Biochemist: An arginine from an Arg-His-Gly motif stands out at this site on the target, a putative phosphoglycerate mutase from Ezakiella.

The target sequence is: MIYIMRHGTTPYNKEGRLQGQRDIPLSEEGINQAKEAALRLKDIHFDEIYSSDLMRAHKTAEIIARFHDTGGVINDRRLREIGLGTWEGKTYDYLRNNEPDYVLFYNSPQLYKGDIPEKYSDVLKRLNDFFNELDHDKDILVVSHGFVIYHLLKDIHNYEPIVPIDNCEVIKYDFKNNTFERNFMR

The binder, a nanobody, starts as: EVQLVESGGGLVQPGGSLRLSCAASGFTLSDFDYIGWVRRAPGKGEELVARLNLDSGSTSYADSVKGRFTISADISKNTAYLQMNSLRVEDTAVYYCARWSLRGGDPFNVNAYWGQGTLVTVSS

In silico complex, binder last:
């Protein structure tokens, strides 16, 4: 069973700022969210825990790993958020009002023709390669980022999350049946 | 503790009606931007059935349910509702209520919470 988790809240999330591959740390709220998630996950067995090497994802994964005997968190750069280039650090509100191509990119990233973000097809490829290389007979936690989780689910697995993935939300993925479950933790 | 508790699901014949309730506790509904109903049929993706903007009172519905379903909220009871009329077999699903806000207006920067779901089965 594969469990896919978005990192905890950061100061940029609170301010509505794009992060991309900027190495923004967890906020105090984000650390507390990860601790609460760790308690909810403590009775689920994980053989391995993977995360993006960006500190907000890695720290989220480390907090979860404190309740699990996995030998530590395995970083993989393929789990990083989409690179957003010169849009990183700017607010959604600013970009929506001043960068017409930004709205196109967020709604339909496959149609974007510029070179500011990392190429959408390259993002999907690196994520798809990561998940296909996993040992699907193991129980695995994967900590990654909002944009890439959403588009992996939508465009590779034909599962559109209509309500976007929240911070520290966990999605249960049955790889054998290609089925997803949100809201399985209460 | 934060909770959303759905109720009112069950077995109904085609053409029948059900009213789903979503009772919130541990937070105030009007502190959030949206409350909505999402359904998931076996082996299918999520469908946003109905959404209520808790500030403006505006509503939106999936095309598949327009004219048949009505979302509402009673702020004094901290409860949202989905009135489902003229039910069809294709309305069979687990129905979840969810509340959320968009941080900075960003559609991918969400503060969301989901209920446990209630099963609606439409069968003759």
């Amino acid at each position: 069973m594969i469990y896919i988790m978005r990192h905890g809240t950061t100061p940029y999330n609170k301010e509505g700022r794009l992060q991309g591959q900027r190495d923004i740390p967890l906020s105090e709220e984000g650390i507390n969210q990860a601790k609460e998630a760790a308690l909810r996950l403590k009775d689920i067995h994980f053989d391995e825990i993977y995360s993006s090497d960006l500190m907000r994802a890695h720290k989220t994964a480390e907090i979860i790993a404190r309740f699990h005997d996995t030998g530590g968190v395995i970083n993989d750069r393929r789990l990083r958020e989409i690179g957003l280039g010169t849009w990183e650090g700017k607010t959604y509100d600013y970009l929506r009002n001043n960068e017409p191509d930004y709205v196109l990119f967020y709604n339909s990233p496959q149609l974007y023709k510029g070179d500011i973000p990392e190429k959408y097809s390259d993002v999907l490829k690196r994520l798809n390669d990561f998940f296909n290389e996993l040992d699907h007979d193991k129980d695995i936690l994967v900590v990654s980022h909002g944009f890439v989780i959403y588009h992996l689910l939508k465009d590779i697995h034909n599962y559109e999350p209509i309500v976007p993935i929240d911070n520290c939300e966990v999605i249960k993925y049955d790889f054998k049946n290609n089925t997803f479950e949100r809201n399985f933790m209460r | 503790e934060v909770q959303l508790v759905e109720s009112g699901g069950g077995l109904v014949q085609p053409g029948g009606s059900l009213r789903l309730s979503c009772a919130a506790s541990g937070f105030t509904l009007s502190d959030f931007d949206y409350i909505g109903w999402v359904r998931r049929a076996p082996g299918k993706g999520e469908e946003l059935v109905a959404r209520l903007n808790l500030d403006s009172g505006s509503t939106s519905y999936a095309d598949s349910v327009k004219g048949r379903f009505t979302i509402s909220a009673d702020i004094s009871k901290n409860t949202a509702y989905l009135q489902m009329n003229s039910l069809r077999v294709e309305d069979t699903a687990v129905y979840y209520c969810a509340r959320w806000s968009l941080r900075g207006g960003d559609p991918f920067n969400v503060n969301a919470y989901w209920g446990q779901g209630t099963l609606v089965t439409v069968s003759s």

Structural biologist: All the structures and binding outcomes here are computed predictions, not measurements. Numbering runs sequentially along each chain, with no antibody scheme, and each mutant is compared with its parent, the best design so far.

Biochemist: What should I expect from valine in place of the binder's Phe108?

Structural biologist: Probably diminished binding. This swaps an aromatic ring in the CDR3 loop for a small branched side chain. Neither design is placed reliably on the target, so contacts cannot explain the drop.

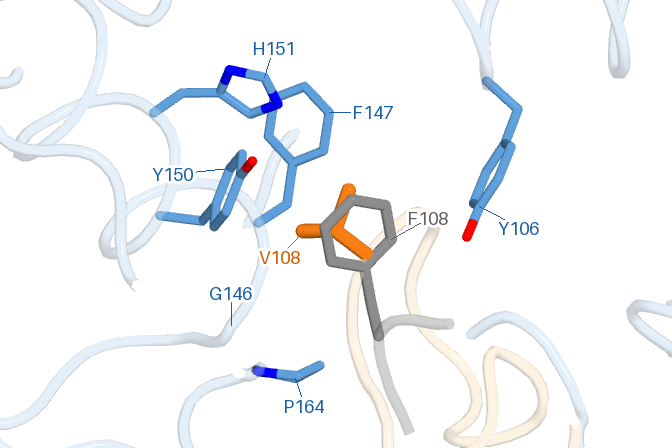
Valine (orange) in place of Phe108 (gray), with target residues including Tyr106, Phe147 and Tyr150 in blue. In every panel, a dashed line is a polar contact in that particular model; the text goes by what most predictions agree on, which may be fewer bonds.

Biochemist: Is serine in place of Asn111 beneficial, detrimental or neutral?

Structural biologist: Beneficial, by a large predicted margin. The parent has no dependable docking position, while the mutant finds one, with this CDR3 serine just grazing the target's Asp166. So light a contact hardly explains the gain, though a smaller side chain may help the loop settle. This mutant becomes the parent.

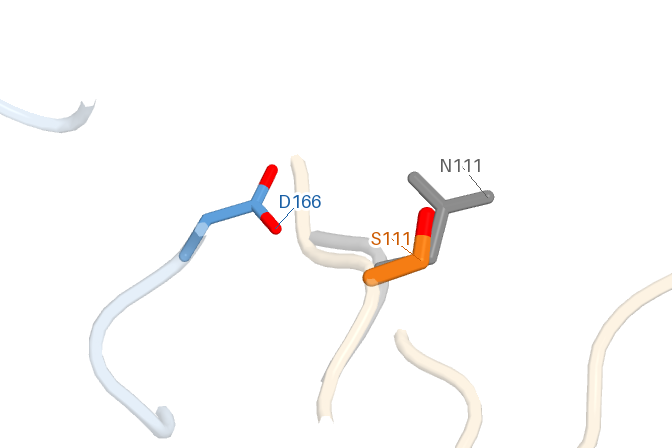
Serine in place of Asn111, with the target's Asp166.

Biochemist: True or false: threonine in place of Ala112 favors binding.

Structural biologist: True, binding is predicted to improve. The CDR3 alanine rests against the target's Asp166 and hydrogen-bonds to it through its own backbone. Threonine keeps both contacts and adds a hydrogen bond to the backbone of target Pro164, while binder Phe108 gains contact with target Gly146. The new hydroxyl probably helps fasten the loop, and the mutation is carried forward.

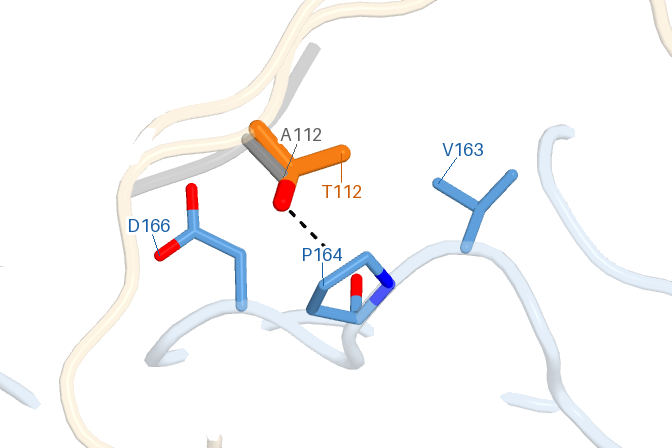
Threonine in place of Ala112, with the target's Val163, Pro164 and Asp166.

Biochemist: Would methionine in place of Asp106 bind less well than the parent?

Structural biologist: Yes, far less well in the prediction. This CDR3 aspartate lies against the target's Tyr92, whereas the mutant cannot be placed with confidence. A long, nonpolar side chain may be a poor substitute for a short, charged one here.

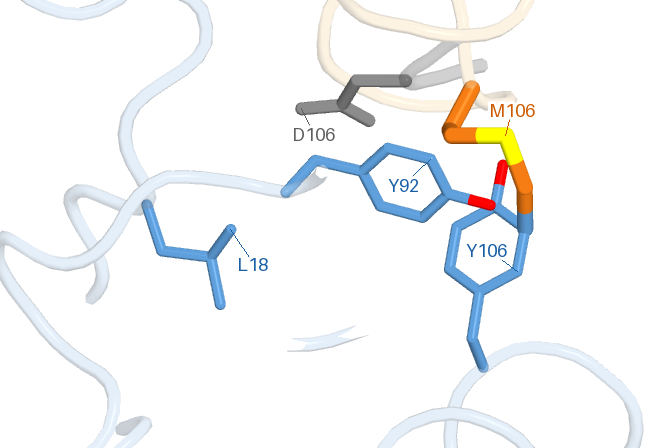
Methionine in place of Asp106, with the target's Leu18, Tyr92 and Tyr106.

Biochemist: What is the expected effect of isoleucine in place of Phe108?

Structural biologist: Probably much weaker binding. In the parent, the ring nestles among the target's Tyr106, Gly146, Phe147 and Tyr150, and its backbone hydrogen-bonds to target Arg6. With isoleucine, no reliable complex emerges. Hydrophobicity alone seems insufficient in this aromatic patch.

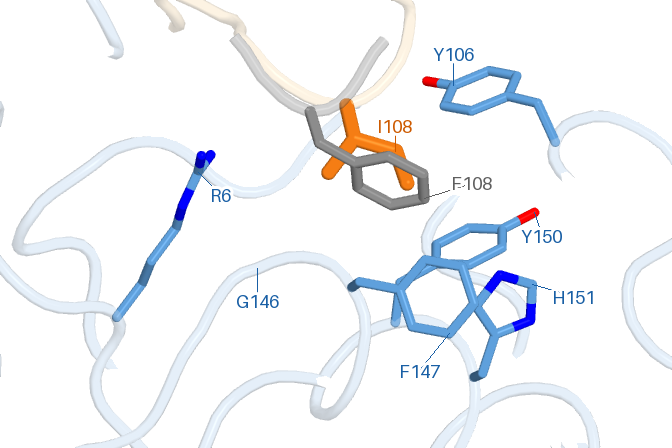
Isoleucine in place of Phe108, with the target's Arg6, Tyr106, Phe147 and Tyr150.

Biochemist: How would you label serine in place of Asp106: beneficial, detrimental or neutral?

Structural biologist: Detrimental, as modelled. Serine leans on the target's Tyr92 just as aspartate does, so the contacts leave the loss unexplained. The missing negative charge may matter.

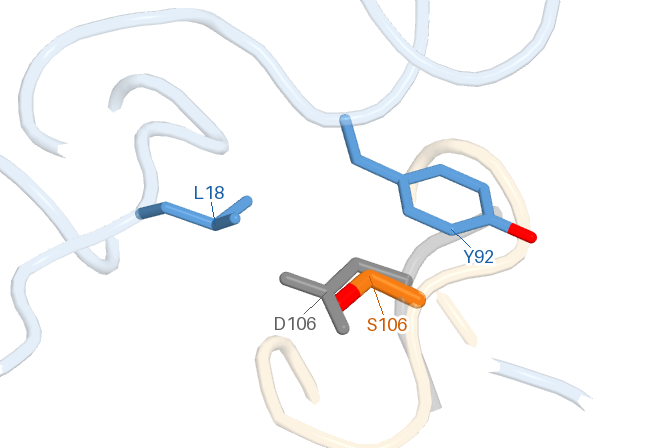
Serine in place of Asp106, with the target's Leu18 and Tyr92.

Biochemist: Is it true that arginine in place of Pro107 favors binding?

Structural biologist: No, predicted binding is about the same. The CDR3 proline sits against the target's Tyr92 and Tyr106. Arginine touches target Tyr106 and Tyr150, hydrogen-bonding both to the backbone of Tyr106 and, through its own backbone, to that same residue. The backbones of binder Gly104 and Gly105 gain bonds to target Arg96 and Tyr106, respectively, but binder Asn109 stops packing against target Asn13. Gains and losses may cancel, and proline stays.

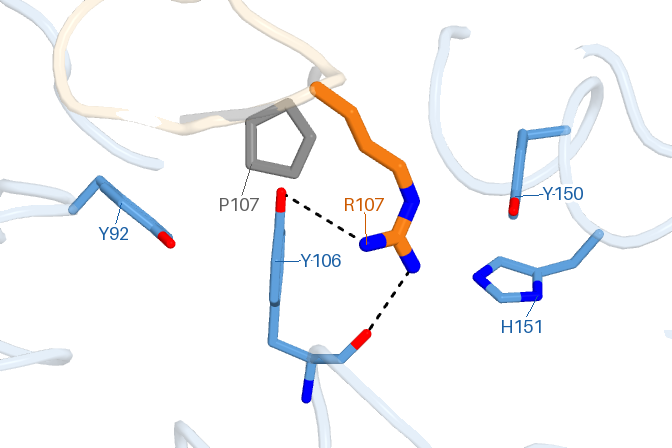
Arginine in place of Pro107, with the target's Tyr92, Tyr106 and Tyr150.

Biochemist: Does threonine in place of Asn109 make a poorer binder than the parent?

Structural biologist: Yes, a much poorer one is predicted. This CDR3 asparagine lies against the target's Asn13 and hydrogen-bonds to its backbone, while the mutant's placement is uncertain. Threonine is polar too, but probably lacks the amide's reach and geometry.

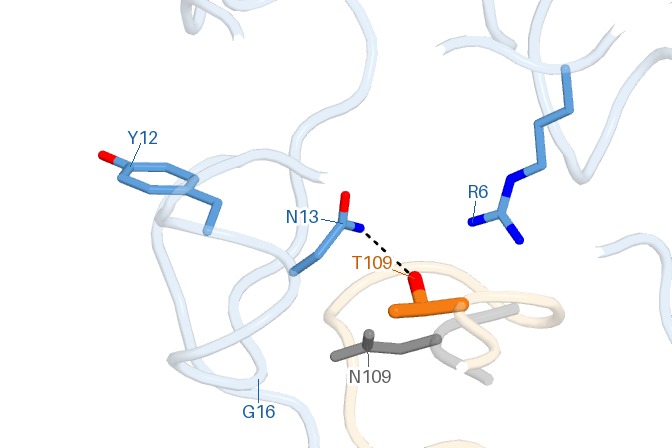
Threonine in place of Asn109, with the target's Arg6, Tyr12 and Asn13.

Biochemist: What outcome is expected for tryptophan in place of Phe108?

Structural biologist: Probably greatly diminished binding. Phenylalanine's fit among the target's aromatic residues gives way to a complex with no trustworthy arrangement. The double ring may be too bulky, and taken with valine and isoleucine, this suggests that both size and shape count.

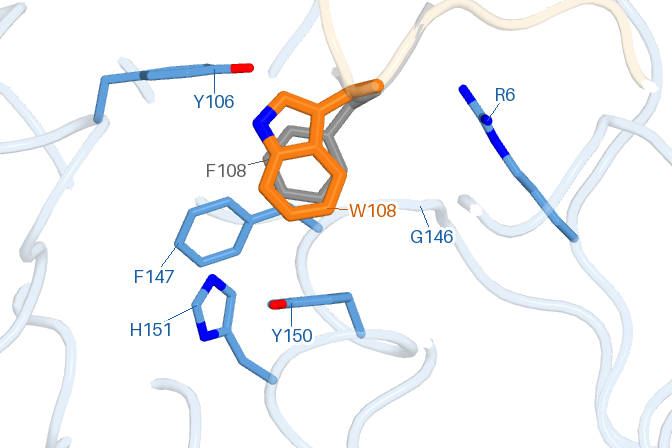
Tryptophan in place of Phe108, with the target's Tyr106, Phe147, Tyr150 and His151.

Biochemist: Beneficial, detrimental or neutral: methionine in place of Pro107?

Structural biologist: Strongly detrimental, by prediction. Where proline meets the target's Tyr92 and Tyr106, the mutant offers no dependable contacts to inspect. Perhaps it gives up proline's rigidity without the compensation that arginine finds.

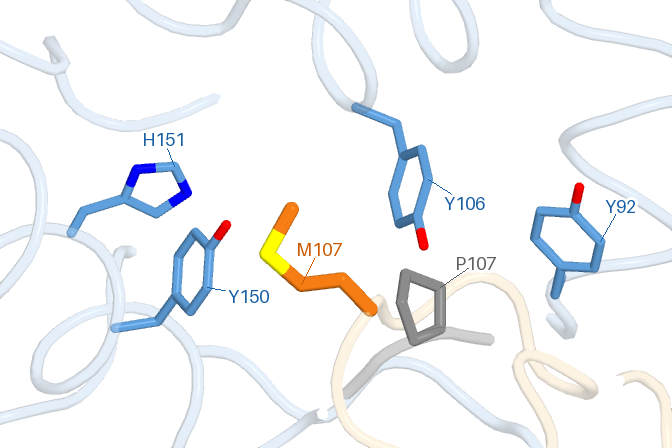
Methionine in place of Pro107, with the target's Tyr92, Tyr106 and Tyr150.

Biochemist: Would histidine in place of Asp106 bind less well than the parent?

Structural biologist: Yes, it is expected to. Histidine keeps the contact with target Tyr92 and adds a hydrogen bond to target Tyr102, but binder Phe108 loses touch with target Tyr106. An extra bond need not improve an interface. Like methionine and serine, histidine removes the carboxylate, which may be their shared problem.

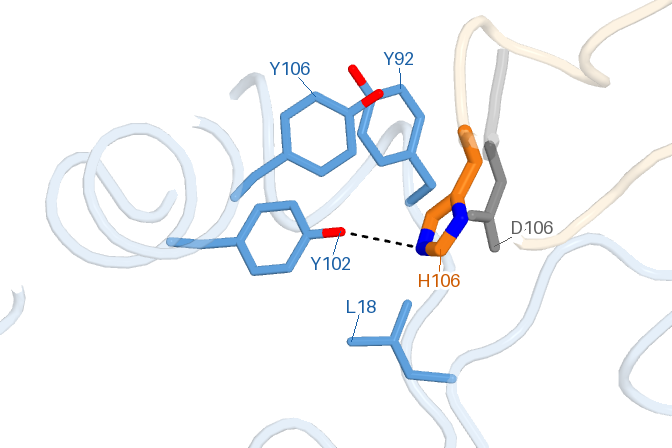
Histidine in place of Asp106, with the target's Tyr92, Tyr102 and Tyr106.

Biochemist: True or false: isoleucine in place of Pro107 favors binding.

Structural biologist: False, it is predicted to disfavor binding heavily. Proline's seat against the target's Tyr92 and Tyr106 has no reliable counterpart in the mutant. A branched side chain may not support the turn that proline's ring encourages.

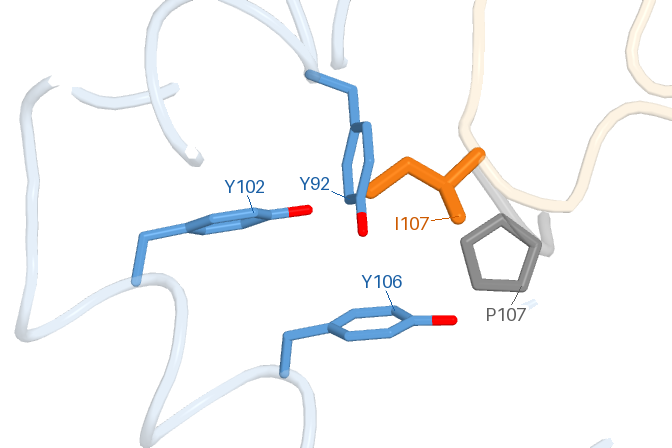
Isoleucine in place of Pro107, overlaid on the parent's pose, with the target's Tyr92, Tyr102 and Tyr106.

Biochemist: What should I expect from tyrosine in place of Val110?

Structural biologist: Probably far weaker binding. This CDR3 valine presses against the target's Pro164 and Asp166, and with tyrosine the docking becomes uncertain. There may be too little room for a ring.

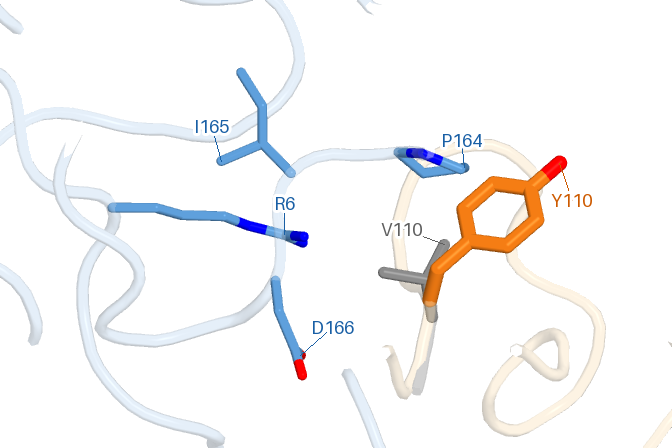
Tyrosine in place of Val110, with the target's Arg6, Pro164 and Asp166.

Biochemist: Is tryptophan in place of Arg103 beneficial, detrimental or neutral?

Structural biologist: Detrimental, with a large computed loss. The CDR3 arginine only brushes the target's Asn13 and Lys14, yet the mutant has no convincing placement. Those faint contacts do not account for it, though a rigid, bulky ring could be harder to accommodate than a flexible, charged chain.

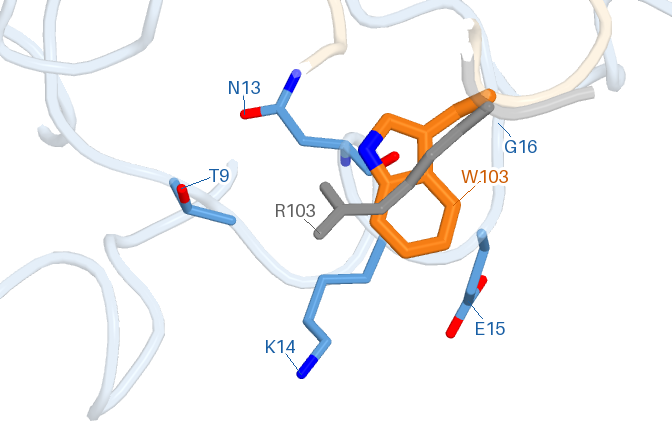
Tryptophan in place of Arg103, with the target's Asn13, Lys14 and Glu15.

Biochemist: Is it true that alanine in place of Val110 favors binding?

Structural biologist: True, and the predicted gain is large. Alanine keeps valine's contact with target Pro164 and drops the one with Asp166. Binder framework residues Val38 and Glu46 now reach target Ile162, and binder Arg103 hydrogen-bonds to target Asn167, although binder Phe108 leaves target Gly146. Less bulk probably lets the nanobody seat more closely, which also fits the tyrosine result. This is the new parent.

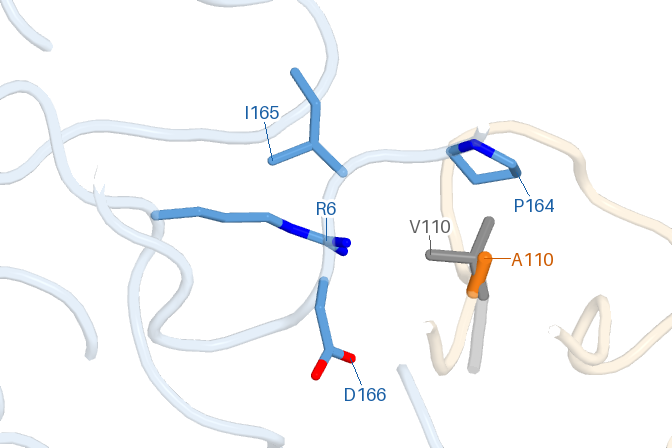
Alanine in place of Val110, with the target's Pro164, Ile165 and Asp166.

Biochemist: On this parent, would methionine in place of Pro107 bind less well?

Structural biologist: Yes, far less well, as modelled. Methionine trades proline's contact with target Tyr92 for Tyr150, stays against target Tyr106 and bonds to it through its own backbone. Binder Val38 and Glu46 both lose target Ile162. Its local contacts resemble those of the tolerated arginine, so the cost may lie in how the whole nanobody sits.

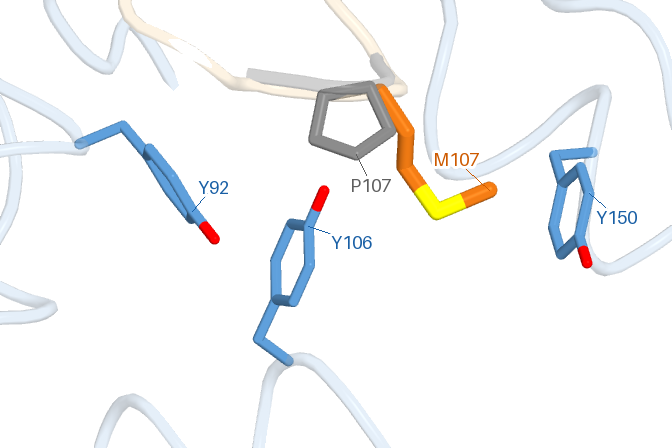
Methionine in place of Pro107, with the target's Tyr92, Tyr106 and Tyr150.

Biochemist: What is the expected outcome of glycine in place of Asn109?

Structural biologist: Probably sharply diminished binding. In this parent, asparagine rests on the target's Asn13 and hydrogen-bonds to both its backbone and its side chain. The mutant cannot be positioned reliably. As with threonine, losing the amide is the likely cause.

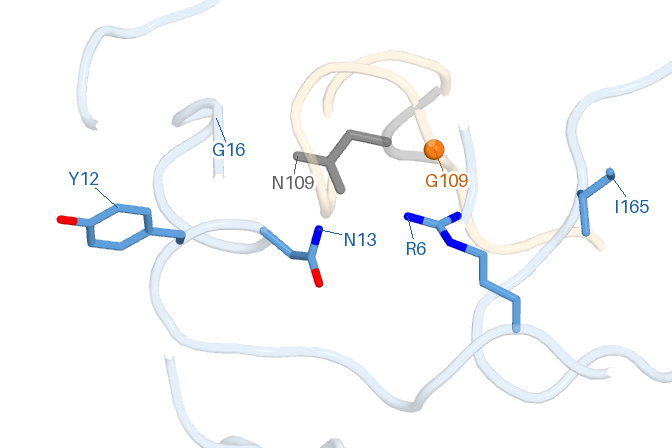
Glycine in place of Asn109, overlaid on the parent's pose, with the target's Arg6, Tyr12 and Asn13.

Biochemist: Which design comes out best overall?

Structural biologist: The one with alanine in place of Val110, serine in place of Asn111 and threonine in place of Ala112. It is predicted to bind far better than the start, with a confidently modelled interface.

Its sequence is: EVQLVESGGGLVQPGGSLRLSCAASGFTLSDFDYIGWVRRAPGKGEELVARLNLDSGSTSYADSVKGRFTISADISKNTAYLQMNSLRVEDTAVYYCARWSLRGGDPFNASTYWGQGTLVTVSS

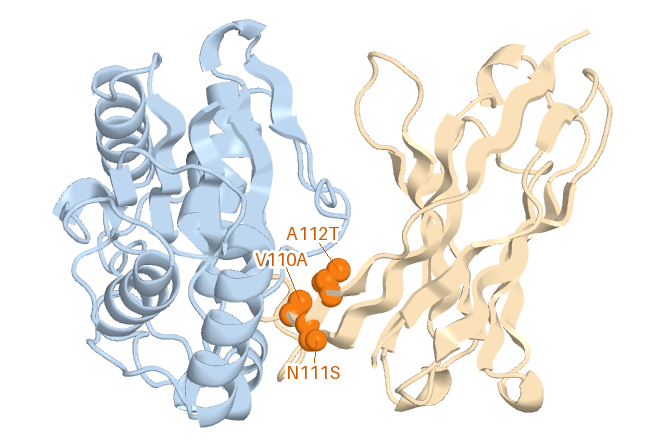
The final complex, with the target in pale blue, the binder in pale orange and the side chains that differ from the start as orange spheres.

Biochemist: So what does this target want from a binder?

Structural biologist: The predictions favor a CDR3 that sets Phe108 among the target's Tyr106, Phe147, Tyr150 and His151, with its backbone bonded to target Arg6. Around it, they favor a short acidic residue at binder position 106 and proline at 107, both against target Tyr92, although arginine at 107 is tolerated on an earlier parent. Binder Asn109 supplies an amide for target Asn13, and binder Arg103 reaches target Asn167. Beside the target's Pro164 and Asp166, small side chains do best: alanine at binder position 110, serine at 111 and a hydrogen-bonding threonine at 112.

The framework also contributes, though no mutant tests it. Binder Val38, Glu46 and Leu48 gather around target Ile162, binder Arg40 forms a salt bridge with target Glu181, and binder Trp114 joins CDR3's Trp100 against target Val163.

The predictions disfavor aliphatic or oversized replacements for the binder's Phe108, methionine or isoleucine at 107, bulky rings at 103 or 110, and losing the carboxylate at 106 or the amide at 109.